# Fitting a nanobody to a CopG family regulator

The surface covered by this nanobody consisted of an exposed strand, the loops and short helical stretch leading into it, and part of a second strand. It mixed hydrophobic side chains with charged ones, and belonged to a putative CopG family transcriptional regulator from Thermogladius.

Target sequence: MKRRRFGISLPEELACELDRISREHGLDRSSVIATAVEKYVEGMSHYKNRHECLGVCIAVTEGEPNLRLEEFREVVVGYYHNHAKGLCLNIFVLRGDSNKVLELYYKLKKSSKKTVLVPLH

Starting nanobody: QVQLVESGGGSVQAGGSLRLSCAASGSTGMIFMKAWFRQAPGKGREGVAVIVNGPKYADAVKGRFTISQDNAKNTLYLQMNSLKPEDTAMYYCAASKSGFVDLDLFAPELYDYWGQGTQVTVSS

Predicted structure:
Amino acid sequence: MKRRRFGISLPEELACELDRISREHGLDRSSVIATAVEKYVEGMSHYKNRHECLGVCIAVTEGEPNLRLEEFREVVVGYYHNHAKGLCLNIFVLRGDSNKVLELYYKLKKSSKKTVLVPLH
Amino acid sequence: QVQLVESGGGSVQAGGSLRLSCAASGSTGMIFMKAWFRQAPGKGREGVAVIVNGPKYADAVKGRFTISQDNAKNTLYLQMNSLKPEDTAMYYCAASKSGFVDLDLFAPELYDYWGQGTQVTVSS
Repeated sequence: MKRRRFGISLPEELACELDRISREHGLDRSSVIATAVEKYVEGMSHYKNRHECLGVCIAVTEGEPNLRLEEFREVVVGYYHNHAKGLCLNIFVLRGDSNKVLELYYKLKKSSKKTVLVPLH
Repeated sequence: QVQLVESGGGSVQAGGSLRLSCAASGSTGMIFMKAWFRQAPGKGREGVAVIVNGPKYADAVKGRFTISQDNAKNTLYLQMNSLKPEDTAMYYCAASKSGFVDLDLFAPELYDYWGQGTQVTVSS
């Protein structure tokens, strides 16, 4: 496989963390960066075409999510939430139109402390 | 915290109609599923109708009962037509903030919030 070379600039703290992770796992920095970029690109490629999507979205919020559940009824097939230590863990099981799934994800991302979207198909 | 209050129960003759209402208050923004249950004397609670992505009905009430909701008013309804003496029961509104559409949604243990009930009595 052809390899392409280019330089990058990172914040010092992040660069130090990259060096630490590379040493701990016996990896060179390029390998760690390639893995991170691959994960990011795979996430983006999954949603580049409109399709029937199955996935899970996890959102950590300080209260109820800032979300009108009725807007997303067509794609939310399951919902679980739990509250601990002033935070709410929200788990959405999603099935349906990928554009609507992404809309839900971005809406949660705007108002959440942490949001993860995991495609299952 | 969600509070549920039923109304609209009463006595009717067989073949009559009633409309039940359930007003929800408190933190109602993320209610995932809502249901009507009923309990006849000496029997367990049984599911009547559930709304999540759309309505689902117990076989005994299909074609006669219609579940609906007005989300702007946080109110759940049960339109009961062609009532039979067998429909005599205490009717309960129930809700859960969690759920999954592929479960048996008529299982009472899935619902966290319950109203006090409203009595429906159908005389022959």

All structures and effects described here are computed predictions, untested at the bench. Residues are numbered sequentially along each chain, without an antibody numbering scheme.

In the starting design, the binder's CDR1 loop laid M30 against target E64, P65, L69, Y79 and F92, and F32 against target G78 and Y79. In CDR3, G99 and V101 formed backbone hydrogen bonds with target Y79 and V77, while K97 made a salt bridge with target E64. A script chose the mutations, building each variant on the running best.

## 1. G29T

G29T is expected to make little difference. In CDR1, glycine had only grazed target E64, and threonine added similarly faint contact with L67 and L69. Binder F32 also gained packing against target V76, but the starting design remained the running best.

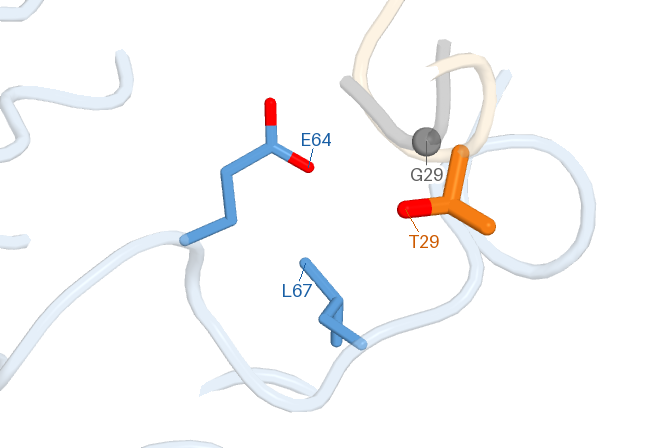
G29T beside target E64 and L67, with the old side chain in gray, the new one in orange and target residues in blue. Dashes in these pictures mark polar contacts in a single prediction; the description keeps to bonds found in a majority of the models.

## 2. S27Y and S98P

Together, S27Y and S98P are expected to hurt badly. Binder S27 had brushed target E64, and S98 had rested on target Y80. The variant could not be placed reliably on the target and was dropped. Proline may have distorted the backbone beside the strand-pairing G99, though the bulky tyrosine could also be responsible.

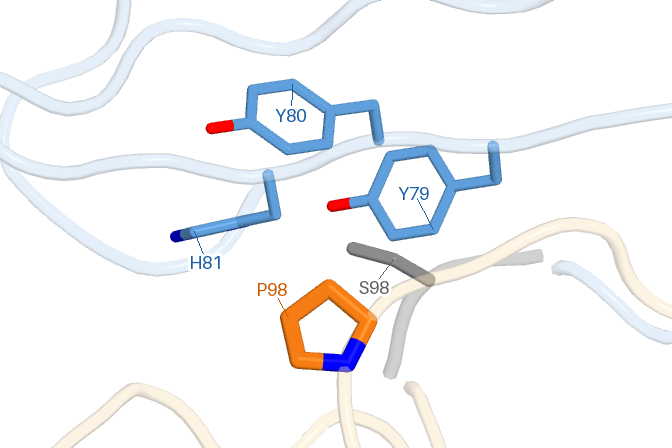
S98P with target Y79, Y80 and H81.

## 3. G99L and F100L

The pair G99L and F100L is expected to hurt severely, and was discarded. Binder G99 had bonded to the backbone of target Y79, while F100 covered target V77, G78 and V93. With leucines there, no dependable binding arrangement emerged. One possibility is that a side chain at 99 obstructed the close approach of the backbones.

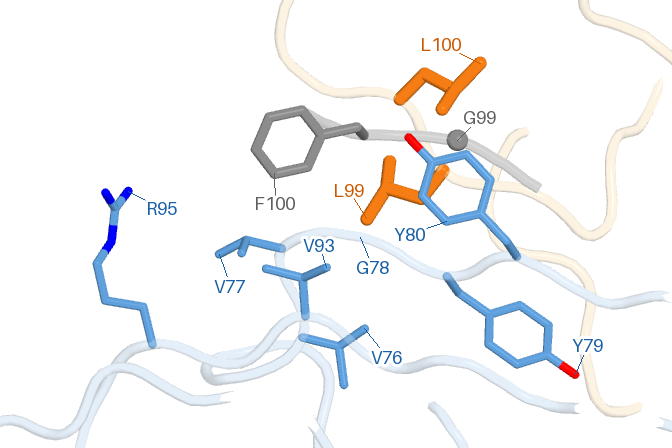
G99L and F100L with target V76 through Y80, V93 and R95.

## 4. S98H and F100H

S98H with F100H is expected to help, and this variant became the running best. Binder H100 kept phenylalanine's packing against target V77, G78 and V93, suggesting that a more polar ring could serve there. H98 only skimmed target Y79, Y80 and H81, whereas serine had packed against Y80.

The added contacts lay elsewhere. Binder G29 formed a backbone hydrogen bond with target L69, F32 reached target V76, and the K97 backbone bonded to target H81. The loops may have settled more favorably, but neither histidine can be credited alone.

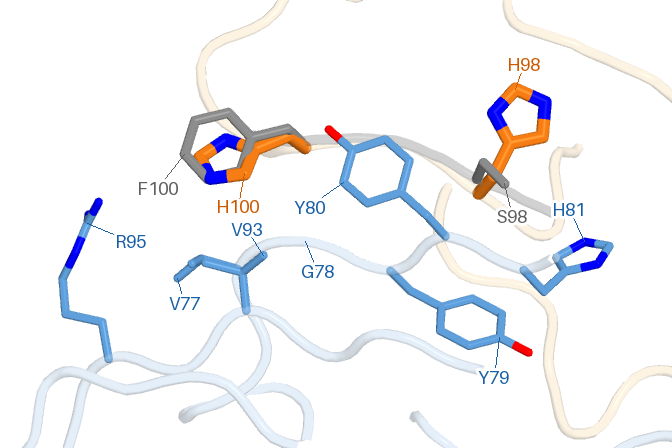
S98H and F100H with target V77 through H81, V93 and R95.

## 5. P55K

P55K is expected to help, so it joined the histidines in the running best. Neither proline nor lysine at this CDR2 position held a steady contact with the target. Nearby, binder N53 gained hydrogen bonds with target R73 and E74, while the V52 backbone lost its bond to R73. Removing proline's constraint perhaps let the loop adjust, an indirect route to a better interface.

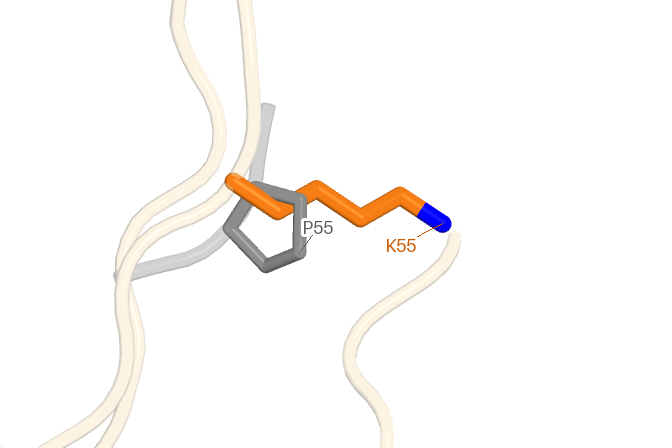
P55K, with no target residue close enough to be drawn.

## 6. T28N and I51V

Combining T28N and I51V is expected to hurt greatly. Binder T28 had made only glancing contact with target R68, as had I51 with target R73. Even so, the variant had no convincing placement and was set aside. Those slight contacts do not explain so large an effect.

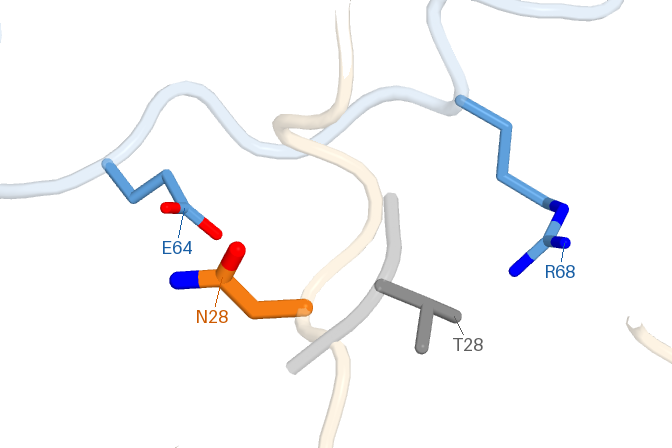
T28N near target E64 and R68, with the variant laid onto the earlier design's pose.

## 7. S27L

On its own, S27L is expected to hurt a great deal, and it was not kept. Serine had sat at the interface margin, just reaching target E64. With leucine, the binder's position became uncertain. A larger, hydrophobic side chain may fit poorly beside that acidic residue, or may disturb CDR1.

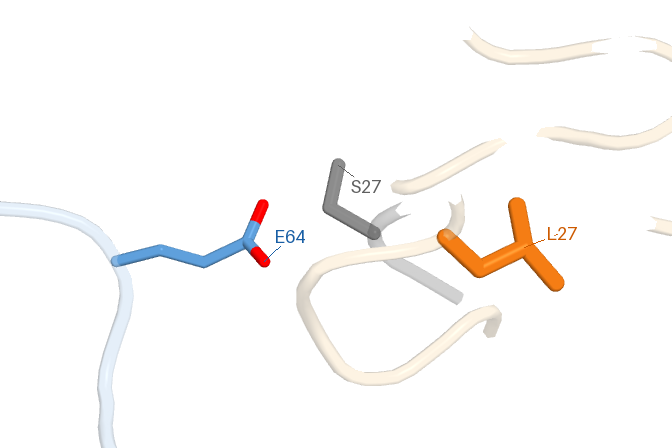
S27L near target E64, with the variant overlaid on the earlier design's pose.

## 8. S27P

S27P is expected neither to help nor to hurt appreciably, so the running best kept serine. Proline brushed target E64 just as serine had, and a backbone hydrogen bond to target R73 shifted from binder N53 to V52. Set beside leucine, this suggests that compactness mattered more at 27 than the hydroxyl did.

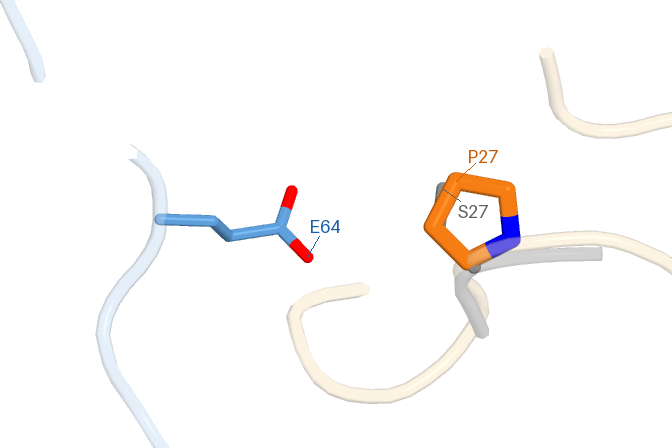
S27P beside target E64.

## 9. V52Y

V52Y is expected to hurt substantially. In the running best, this CDR2 valine lightly touched target R73. The tyrosine variant found no reliable fit and was dropped. Its large ring may have crowded the region where neighboring binder N53 bonded to the target's loop.

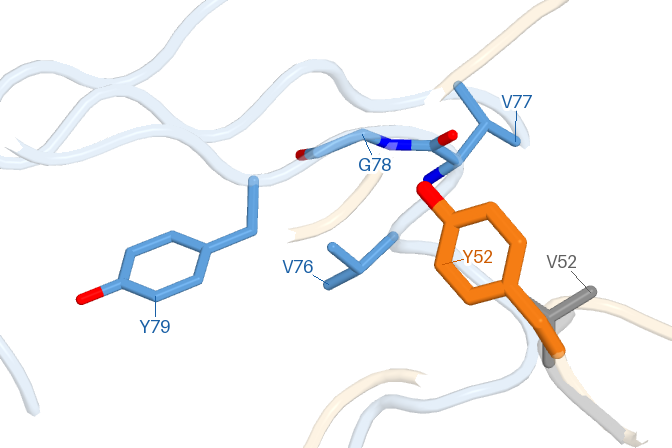
V52Y with target V76 through Y79, the variant placed onto the earlier design's pose.

## 10. T28D and M30W

Introducing T28D and M30W is expected to hurt badly, leaving the running best unchanged. Binder M30 had nestled among target E64, P65, L67, L69, Y79 and F92, while T28 grazed target R68. No trustworthy complex was predicted afterward. Rigid tryptophan may have been too large for a site that suited flexible methionine, although the aspartate's effect was not separated.

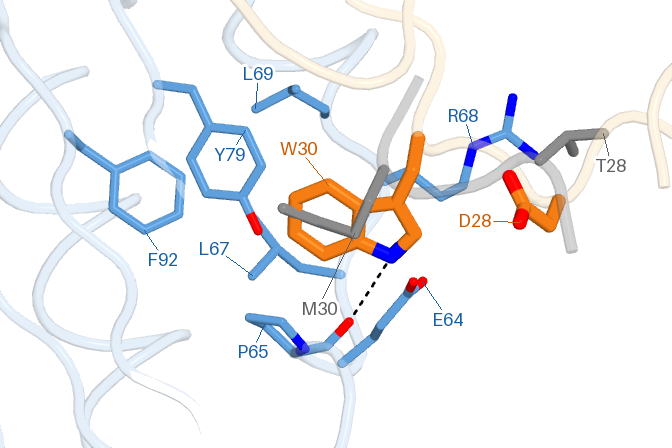
M30W and T28D with target E64, P65, L67, R68, L69, Y79 and F92.

## 11. F32K and K97G

F32K plus K97G is expected to hurt severely. Binder F32 had lain across target L69 and V76 through Y79, and K97 had paired with target E64 and bonded through its backbone to H81. The variant lacked a clear binding position and was discarded. Either putting a charge on a hydrophobic patch or removing a salt bridge could account for this.

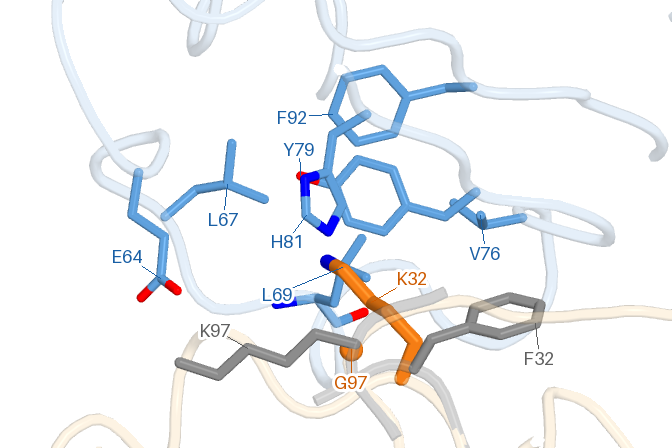
F32K and K97G with target E64, L67, L69, V76, Y79, H81 and F92, overlaid on the earlier design's pose.

## 12. G29T and M33L

G29T and M33L together are expected to help, and both entered the running best. Binder T29 retained the backbone hydrogen bond with target L69 and added packing against target R68, whose long side chain offers nonpolar surface below its charged tip. Position 33 had no steady target contact before or after.

G29T alone had been neutral in the starting design. The benefit could therefore reflect L33, the mutations acquired since, or their interplay with threonine.

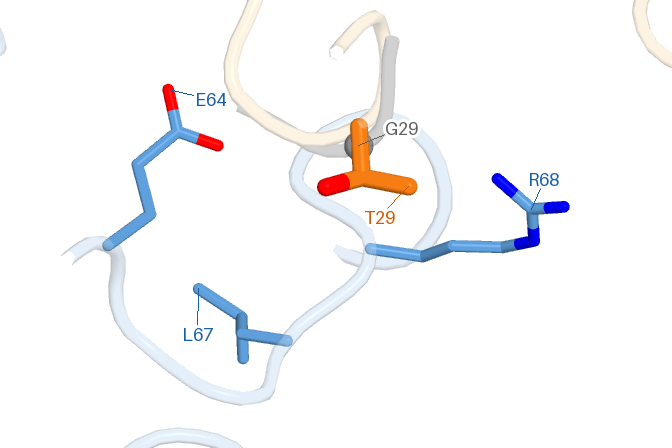
G29T with target E64, L67 and R68.

## 13. F32M and H100F

Pairing F32M with the reversion H100F is expected to hurt greatly, and neither was retained. Binder M32 kept the same target partners as phenylalanine, F100 still covered target V77, G78 and V93, and H98 even gained packing against target Y80. The contacts do not explain the loss. A flat ring at 32 may fit better than a flexible chain, but that mutation was not tested alone.

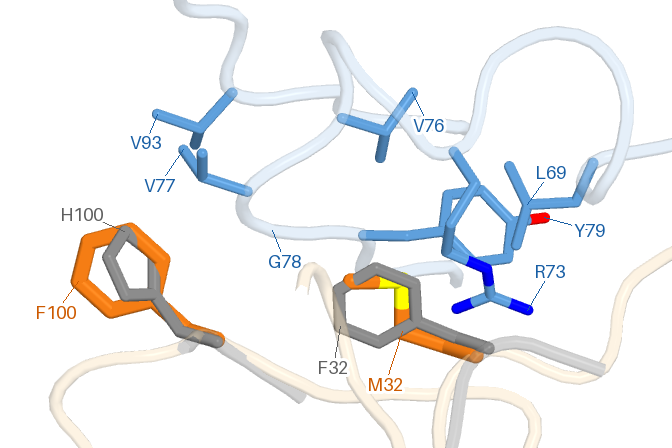
F32M and H100F with target L69, R73, V76 through Y79 and V93.

## 14. S27N and K97L

S27N alongside K97L is expected to hurt a great deal, so the running best stood. Binder L97 preserved the backbone bond to target H81 but could not form the salt bridge with E64. N27 packed against E64, while binder M30 lost its contact there and N71 lost a hydrogen bond to target E70. The missing charge pair is a plausible cause, as is the larger residue at 27.

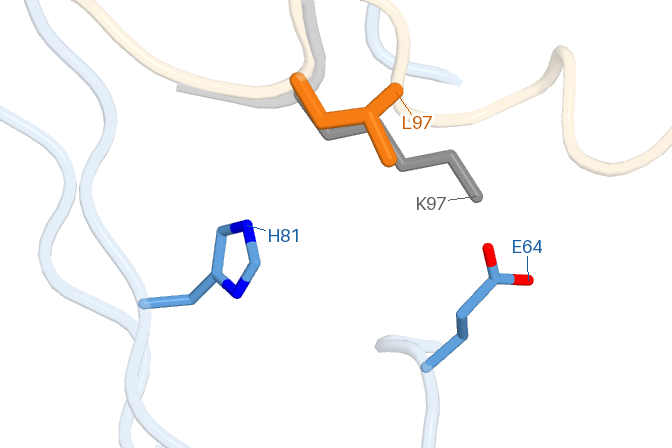
K97L with target E64 and H81.

## 15. M30N and H100F

Made together, M30N and H100F are expected to hurt badly. The variant had no credible placement and was dropped. Short, polar asparagine probably could not replace methionine against target L67, L69, Y79 and F92. Phenylalanine at binder position 100 had fitted against the target strand in the starting design, which casts more suspicion on M30N without proving it responsible.

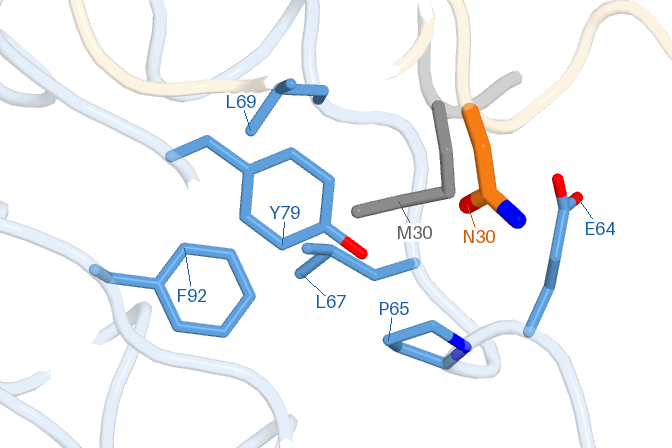
M30N among target E64, P65, L67, L69, Y79 and F92, laid onto the earlier design's pose.

## 16. M30E and K34S

M30E with K34S is expected to hurt severely, and was not carried forward. Binder M30 had occupied its largely hydrophobic site, and K34 had formed a salt bridge with target E70, despite lying near the like-charged R73. The variant's binding position was unresolved. Glutamate would bring a negative charge near target E64, and serine would give up the salt bridge, so either could have contributed.

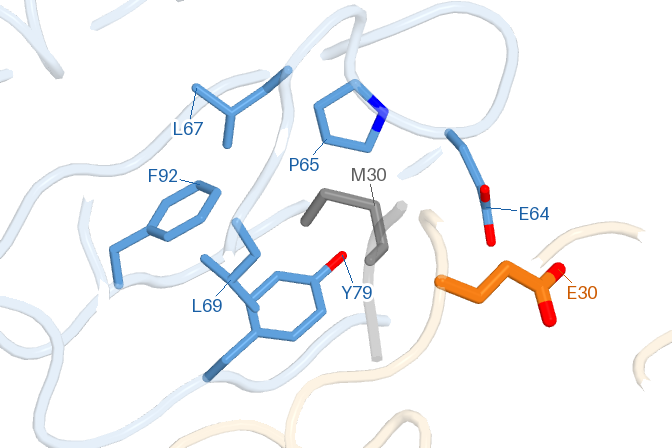
M30E among target E64, P65, L67, L69, Y79 and F92, superimposed on the earlier design's pose.

## What this target wants from a binder

The best design was variant 12, carrying G29T, M33L, P55K, S98H and F100H. Together these mutations are expected to help greatly relative to the start, although the interface was predicted with only moderate confidence.

Final nanobody: QVQLVESGGGSVQAGGSLRLSCAASGSTTMIFLKAWFRQAPGKGREGVAVIVNGKKYADAVKGRFTISQDNAKNTLYLQMNSLKPEDTAMYYCAASKHGHVDLDLFAPELYDYWGQGTQVTVSS

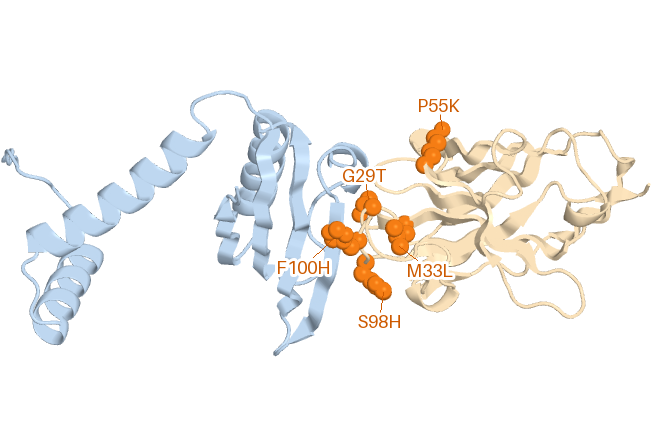
The final complex, with the target in pale blue, the binder in pale orange and side chains that differ from the start as orange spheres.

The predictions favor a hydrophobic center in CDR1: flexible methionine at 30 against target L67, L69, Y79 and F92, and phenylalanine at 32 across L69 and V76 through Y79. In CDR3, they favor backbone pairing through G99 and V101, with a ring at 100 over target V77, G78 and V93. Histidine there, together with H98, fared best.

Around that center, the favored design supplied polar partners. Binder K97 met target E64; K34 and the framework residues Q69 and N71 met target E70; and V52 and N53 bonded to the target loop at R73 and E74. Threonine at 29 rested on target R68, accompanied by L33, while K55 appeared to act indirectly.

The predictions argue against bulky residues at 27 and 52, however slight their contacts look. On the less direct evidence of paired mutations, they also disfavor polar or oversized residues at 30, replacing F32 or K97, and putting proline at 98 or leucine at 99.